Biochemist: The most distinctive residue of this site is a phenylalanine on a helix near the C terminus of the target, bacterial ribosome-binding factor A.

The target sequence is MMTHRKERVSSLILREVSEIIERDLQDPRLGFVTVTGVKITSDLRHATIFITVHGTEEERKETLAVLNSARGYIRREFGRRVRLKYTPEIDFEYDNTFEEMERINKLFESLEENGG

The starting minibinder, our first template, is PPMSPAEAEIYALLERLIEPIRDRQLSRRSELYQFAHRSARRLQRRQPEEGRRLIDAARRAAQ

The two are predicted to dock like this:
Amino acid sequence: MMTHRKERVSSLILREVSEIIERDLQDPRLGFVTVTGVKITSDLRHATIFITVHGTEEERKETLAVLNSARGYIRREFGRRVRLKYTPEIDFEYDNTFEEMERINKLFESLEENGG
Amino acid sequence: PPMSPAEAEIYALLERLIEPIRDRQLSRRSELYQFAHRSARRLQRRQPEEGRRLIDAARRAAQ
Repeated sequence: MMTHRKERVSSLILREVSEIIERDLQDPRLGFVTVTGVKITSDLRHATIFITVHGTEEERKETLAVLNSARGYIRREFGRRVRLKYTPEIDFEYDNTFEEMERINKLFESLEENGG
Repeated sequence: PPMSPAEAEIYALLERLIEPIRDRQLSRRSELYQFAHRSARRLQRRQPEEGRRLIDAARRAAQ
């Protein structure tokens, strides 16, 4: 099975779900969310949406809980905007790459302070 | 020249960051790709072969 459709559907999910979260979801517990990536199964029926949240660990947990409780709404709104043979089920997961990027920056700072 | 402990840790962390670029089908416009590419170039100035390998790997991973 060629991967072009997988890539296209992932891009559509990333763009449209980002917009739905930003503009349509009106839960005051929702923090500042950025969708950072999408991973979709080969059959295009399940998508994991990766997010980051600015704030404390408790704000991150609460935001993830809000997003997961809204999965049905977000999925239905996505399906209304994008016509696919099957609208994928969605799940949200936290993206840890931000912390790793910060660590890398600090390591470079230590190299620049000590020599080089 | 052998890598310092900090350089080795940078290399290892960048190598790990490349997998999400592939798995999440990110383009070269994504913040993660841009960070990984920029950081690999910074490492390349100190460790030419290792930096080049990371740059090539990031390019292959991106959409």

Structural biologist: That is target F108, which binder I10, S39 and R42 touch from two helices. Every structure and outcome here comes from a prediction, with no binding measured.

Biochemist: The first mutant has E7W and R46I. Binder E7 rests against target L111, and R46 also touches L111 and hydrogen-bonds to its backbone. Is it worth synthesizing for tighter binding?

Structural biologist: Probably not; predicted binding looks unchanged. W7 reaches target F108 as well as L111, while I46 makes no lasting contact. A gain and a loss may cancel, or both may be minor. Binder D23 also picks up a salt bridge to target K39.

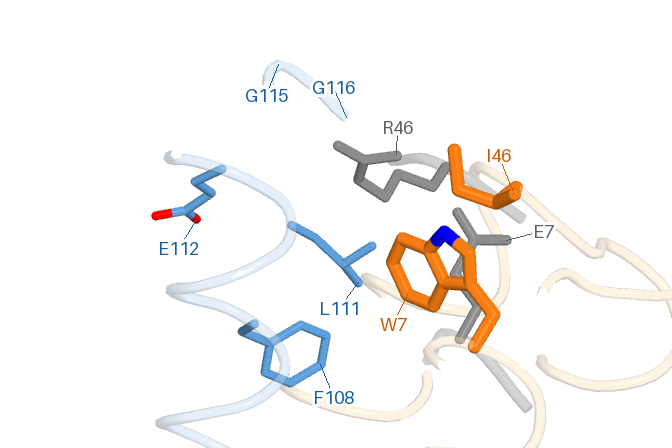
E7W and R46I near target F108, L111 and E112, with old side chains gray, new ones orange and target residues blue. Dashes in these pictures mark polar contacts in a single prediction; the text follows the consensus of the predictions, so the two can differ.

Biochemist: Next are R16I and L43M. Binder R16 forms a salt bridge with target E100, and L43 grazes F108. Does predicted binding get stronger?

Structural biologist: No; in the model it matches the template. I16 only brushes E100, M43 stays marginal, and binder R46 loses its hydrogen bond. The E100 salt bridge seems dispensable, perhaps because water competes for it.

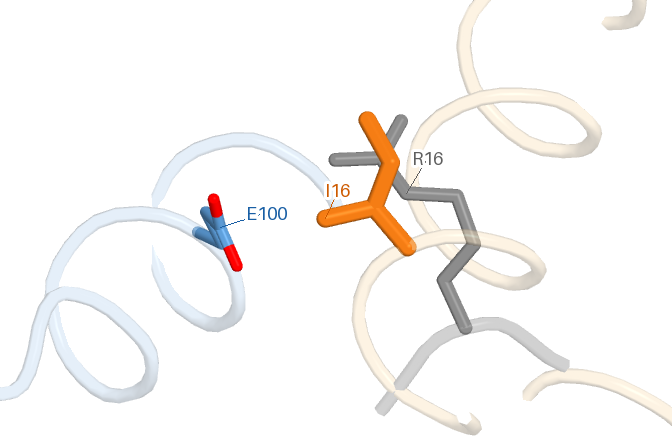
R16I beside target E100.

Biochemist: Take Q25G with S39L. Binder Q25, in the loop between the helices, touches target E7 and hydrogen-bonds to S10, while binder S39 meets F108. Is this expected to be a worse binder?

Structural biologist: No, it is predicted to bind about the same. G25 lets go of the target, and L39 lies against both I104 and F108. Binder F35 loses target N105, and R46 its hydrogen bond. The added nonpolar contact may offset those losses.

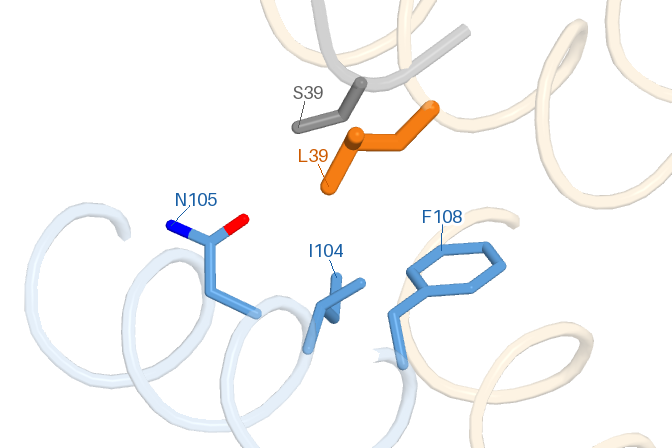
S39L beside target I104, N105 and F108.

Biochemist: What about E9L and L17H? Binder E9 pairs with target R103 and touches L107, and binder L17 sits on T97 and E100. Is that worth making?

Structural biologist: No, it is predicted to bind far worse. The model cannot place it reliably, so I have no new contacts to describe. Losing the charge pair could be responsible, as could putting a polar ring where leucine fits.

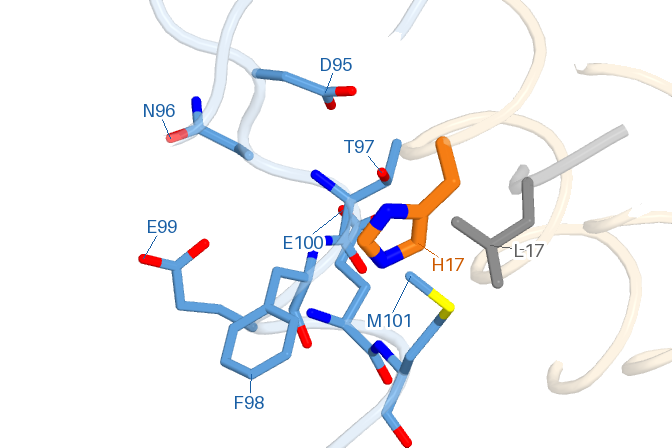
L17H, overlaid on the template's pose, near target T97, E100 and M101.

Biochemist: Now R42Y and R46H. Binder R42 lies on target F108 and forms a salt bridge with E112, and R46 holds L111. Do they strengthen modelled binding?

Structural biologist: No; computed binding is level with the template. Y42 keeps F108 and hydrogen-bonds to E112, so tyrosine appears to cover both of arginine's roles. H46 has no stable contact, again suggesting that R46 is optional. The bridge from binder D23 to target K39 reappears.

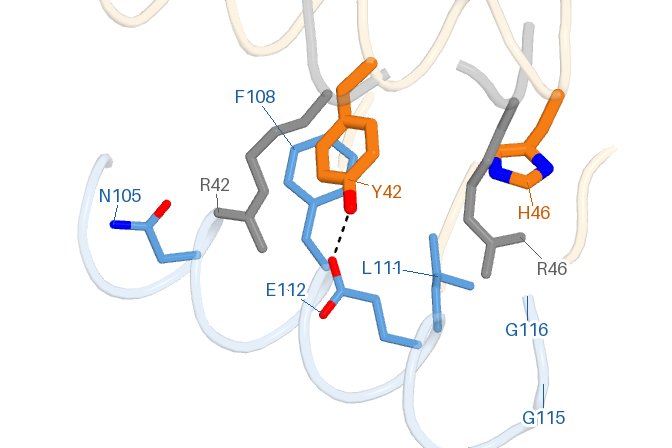
R42Y and R46H near target F108, L111 and E112.

Biochemist: Consider Q25L with E31R. Binder Q25 contacts target E7 and S10, while E31, on the second helix, has no regular partner. Does the binder get worse in the prediction?

Structural biologist: No, it is predicted to bind far better, and both edits enter the template. L25 lies against target K6 and E7, plausibly covering the nonpolar stems of their side chains. R31 only skims F98, but reversing that charge might suit the acidic stretch nearby. I cannot divide the credit. The bridge from binder D23 to target K39 forms too, though it also appears in mutants that gain nothing.

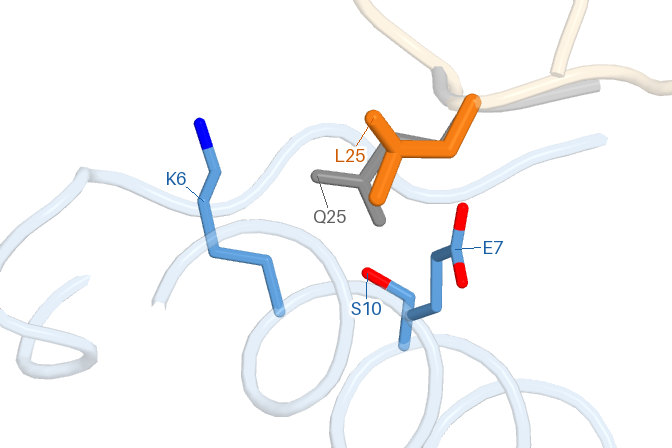
Q25L beside target K6, E7 and S10.

Biochemist: On that template come A6M and F35Y. Binder A6 touches target L111, and F35 nestles against M101, I104 and N105. Should I synthesize it?

Structural biologist: No, the predicted binding is far worse, and no trustworthy pose emerges. Tyrosine's hydroxyl may lack room or a partner in that largely nonpolar patch, or methionine may crowd L111.

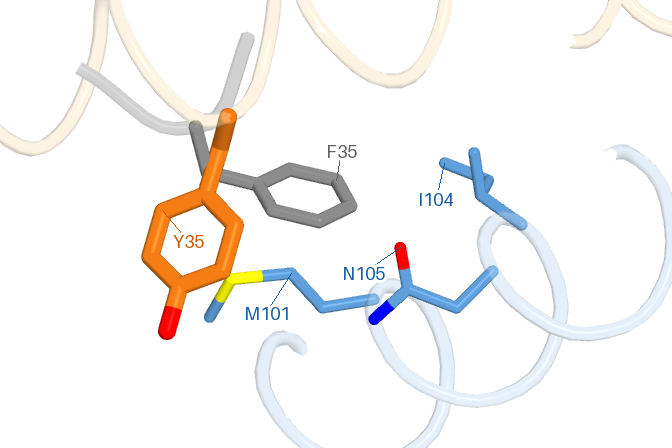
F35Y, overlaid on the template's pose, near target M101, I104 and N105.

Biochemist: And A6V with E9S? Binder A6 meets target L111, and E9 meets R103 and L107. Is computed binding stronger?

Structural biologist: No, modelled binding weakens sharply, leaving the placement uncertain. Serine is uncharged and too short to replace glutamate at R103. Both new residues also favor a helix less than the old ones, which could contribute.

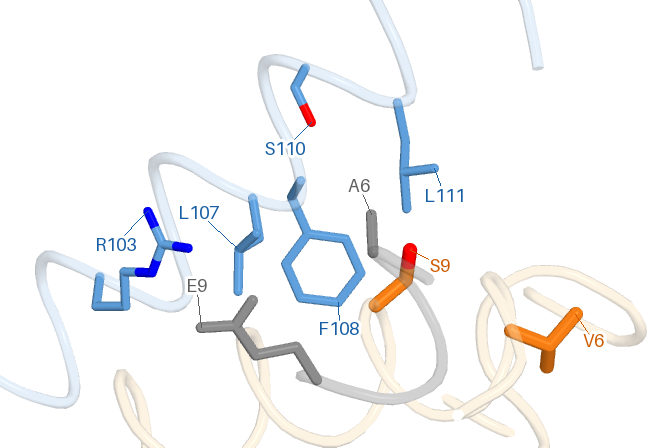
A6V and E9S, overlaid on the template's pose, near target R103, L107 and L111.

Biochemist: Then there are F35N and R42N. Binder F35 covers target M101, I104 and N105, and R42 spans F108 and E112. Is this mutant worse?

Structural biologist: Yes, far worse by prediction, with no dependable binding geometry. Short, polar asparagines probably cannot cover the nonpolar surface that the ring and the long arginine do, though either edit might dominate.

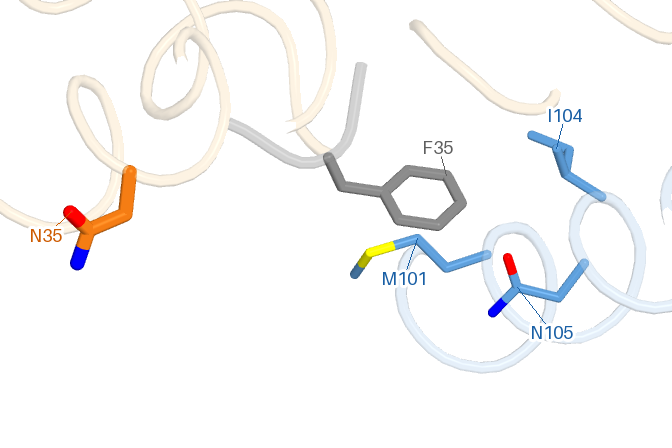
F35N, overlaid on the template's pose, near target M101, I104 and N105.

Biochemist: How about L13D and Q63M? Binder L13 presses on target R103 and I104, and the terminal Q63 touches target E7. Is it a candidate for synthesis?

Structural biologist: No, far weaker binding is expected, and the model settles on no convincing pose. Burying a carboxylate against I104 is likely costly even with R103 nearby. That makes L13D my suspect, but Q63M is not excluded.

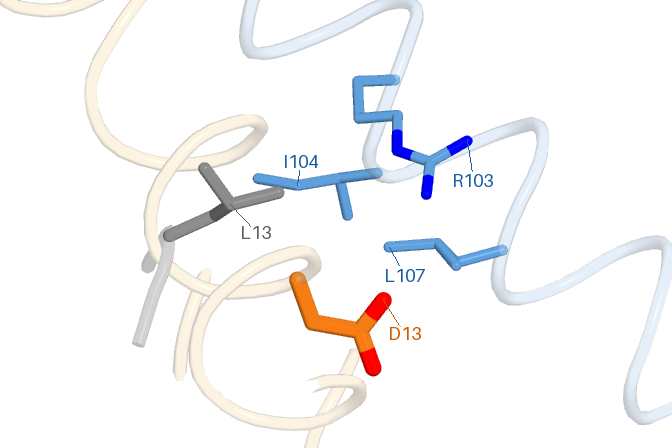
L13D, overlaid on the template's pose, near target R103, I104 and L107.

Biochemist: Next, A6P and L25H. Binder A6 contacts target L111, and L25 contacts target K6 and E7. Is this pair expected to bring stronger binding?

Structural biologist: Yes, stronger binding is predicted, and this mutant becomes the template. P6 keeps L111, and proline is often tolerated at the start of a helix. H25 hydrogen-bonds to target E7 and settles against target S10, S11 and L14. Its backbone bonds to that of target V38, and binder S27 does likewise with T36. Fastening the loop along this target strand may explain the gain, although the edits are not separated.

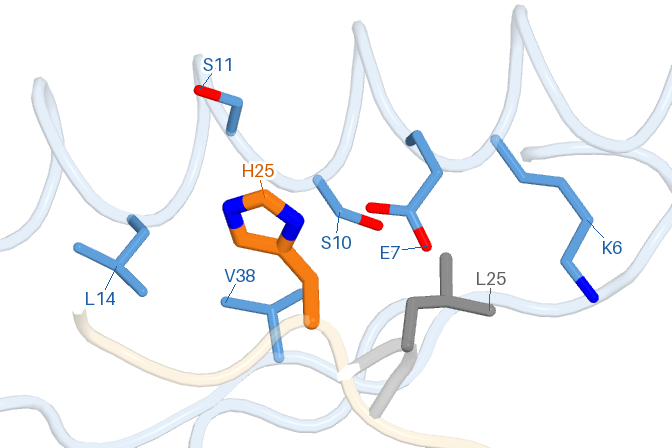
L25H among target K6, E7, S10, S11, L14 and V38.

Biochemist: Now E7I and E19A. Binder E7 touches target L111, and in this template binder E19 forms a salt bridge with target K39. Does predicted binding suffer?

Structural biologist: Yes, the model has it binding far worse. I7 retains L111, but A19 makes no persistent contact, and binder H25 loses target E7, S10 and S11. The K39 bridge may help hold the neighboring loop in place.

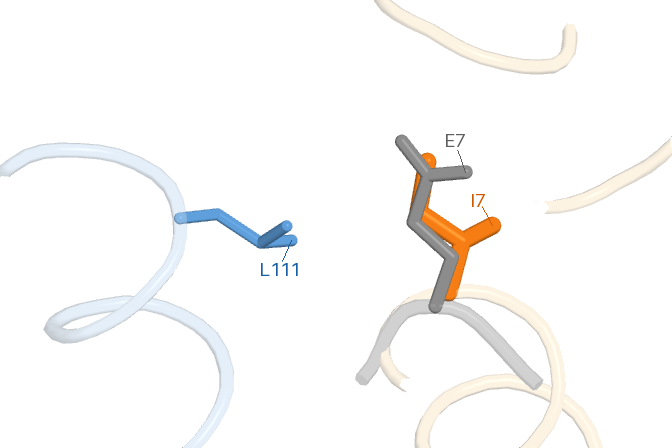
E7I beside target L111.

Biochemist: What of E7D with E9P? Binder E7 lies by target L111, and E9 by R103 and L107. Would it repay synthesis?

Structural biologist: No, it is expected to bind far worse, and its pose is unresolved. Unlike position 6, position 9 lies farther into the helix, where proline would break backbone hydrogen bonding as well as remove the R103 pairing. Aspartate is a poor helix former too.

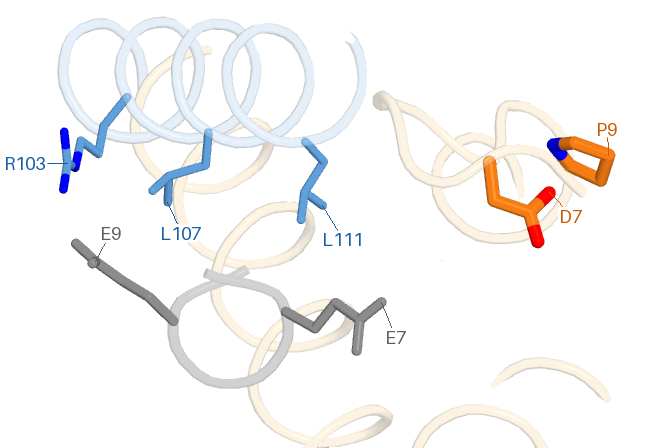
E9P and E7D, overlaid on the template's pose, near target R103, L107 and L111.

Biochemist: Here are F35W and S39Y. Binder F35 sits on target M101, I104 and N105, while S39 now just grazes I104 and F108. Is the modelled binding any stronger?

Structural biologist: No, it drops steeply in the prediction, with no credible pose. Two enlarged side chains one turn apart may overfill the space against the target helix. Leucine is tolerated at 39 in an earlier template, so some extra bulk can fit there.

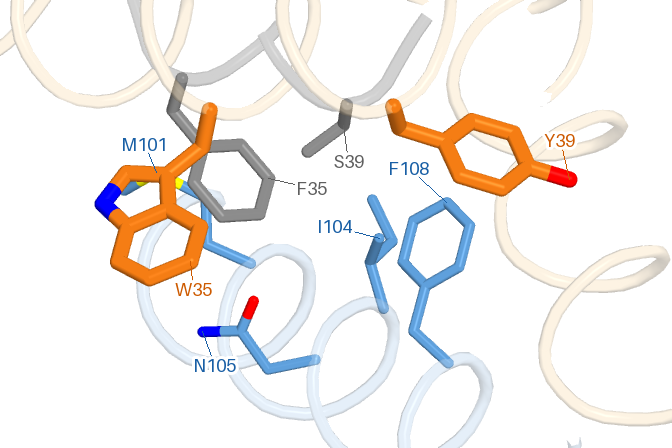
F35W and S39Y, overlaid on the template's pose, near target M101, I104, N105 and F108.

Biochemist: Take R16F and E19R. Binder R16 pairs with target E100, and E19 with target K39. Is the result predicted to be a worse binder?

Structural biologist: Yes, computed binding is far worse. Neither new residue holds on to the target, and binder H25 loses target E7, S11 and L14. Since the R16I mutant gives up the E100 bridge without apparent cost, I suspect E19R, which sets a positive charge near lysine.

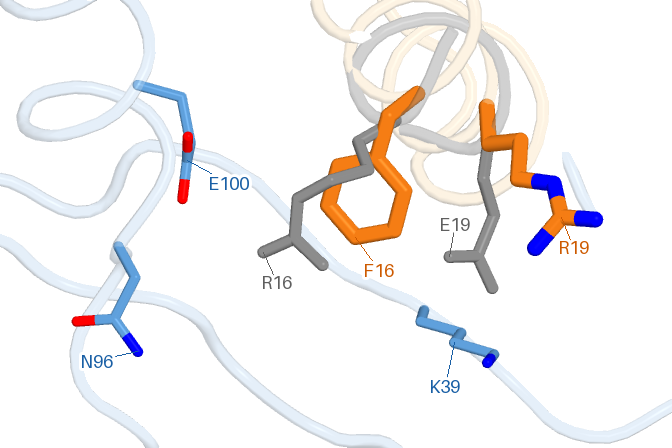
R16F and E19R near target K39, N96 and E100.

Biochemist: And S4Q with E19D? Binder S4 has only glancing contact with target L111, and E19 bridges to K39. Is this one worth making?

Structural biologist: No, it is predicted to bind worse. Q4 still just brushes L111. D19 keeps the charge but loses K39, presumably because it is too short. Binder H25 shifts to target K6 and away from E7, S10 and S11.

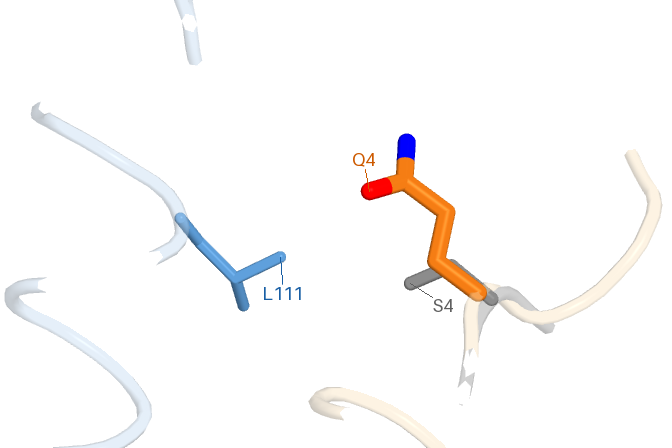
S4Q beside target L111.

Biochemist: Which design is best overall?

Structural biologist: The template with A6P, Q25H (by way of leucine) and E31R. It is predicted to bind far better than the start, with a confidently modelled interface.

Its sequence is PPMSPPEAEIYALLERLIEPIRDRHLSRRSRLYQFAHRSARRLQRRQPEEGRRLIDAARRAAQ

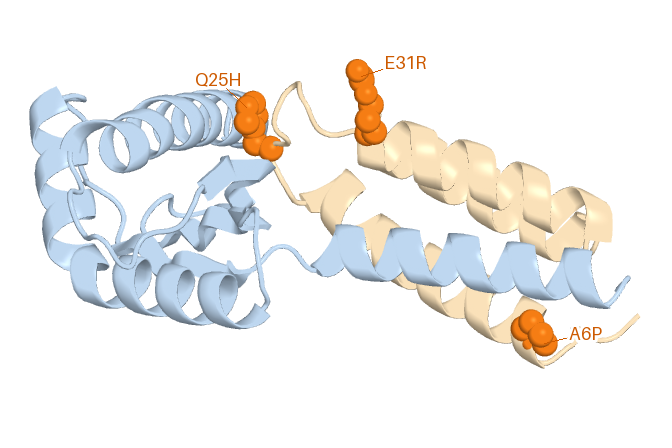
The final complex, with the target pale blue, the binder pale orange and side chains that differ from the start as orange spheres.

Biochemist: So what does this target want from a binder?

Structural biologist: The predictions favor nonpolar coverage of the target helix from T97 to L111, supplied by binder I10, L13, L14, L17, L32 and F35, with alanine or proline at 6. They favor glutamate at binder 9 for target R103, and at 19, with its full length, for K39. Histidine at 25 suits the target surface around E7 and S10, with the loop backbone bonded to T36 and V38. Arginine at 31 accompanies a large predicted gain without a clear contact to explain it. Position 42 accepts arginine or tyrosine across F108 and E112, while the arginines at 16 and 46 look replaceable.

Every mutant that replaces E9, E19 or F35 fares worse in the model, so I would keep all three. I would also avoid polar side chains at 13 and 17, proline well inside a helix, and paired bulky rings at 35 and 39. Because the edits all come in pairs, each preference remains an inference.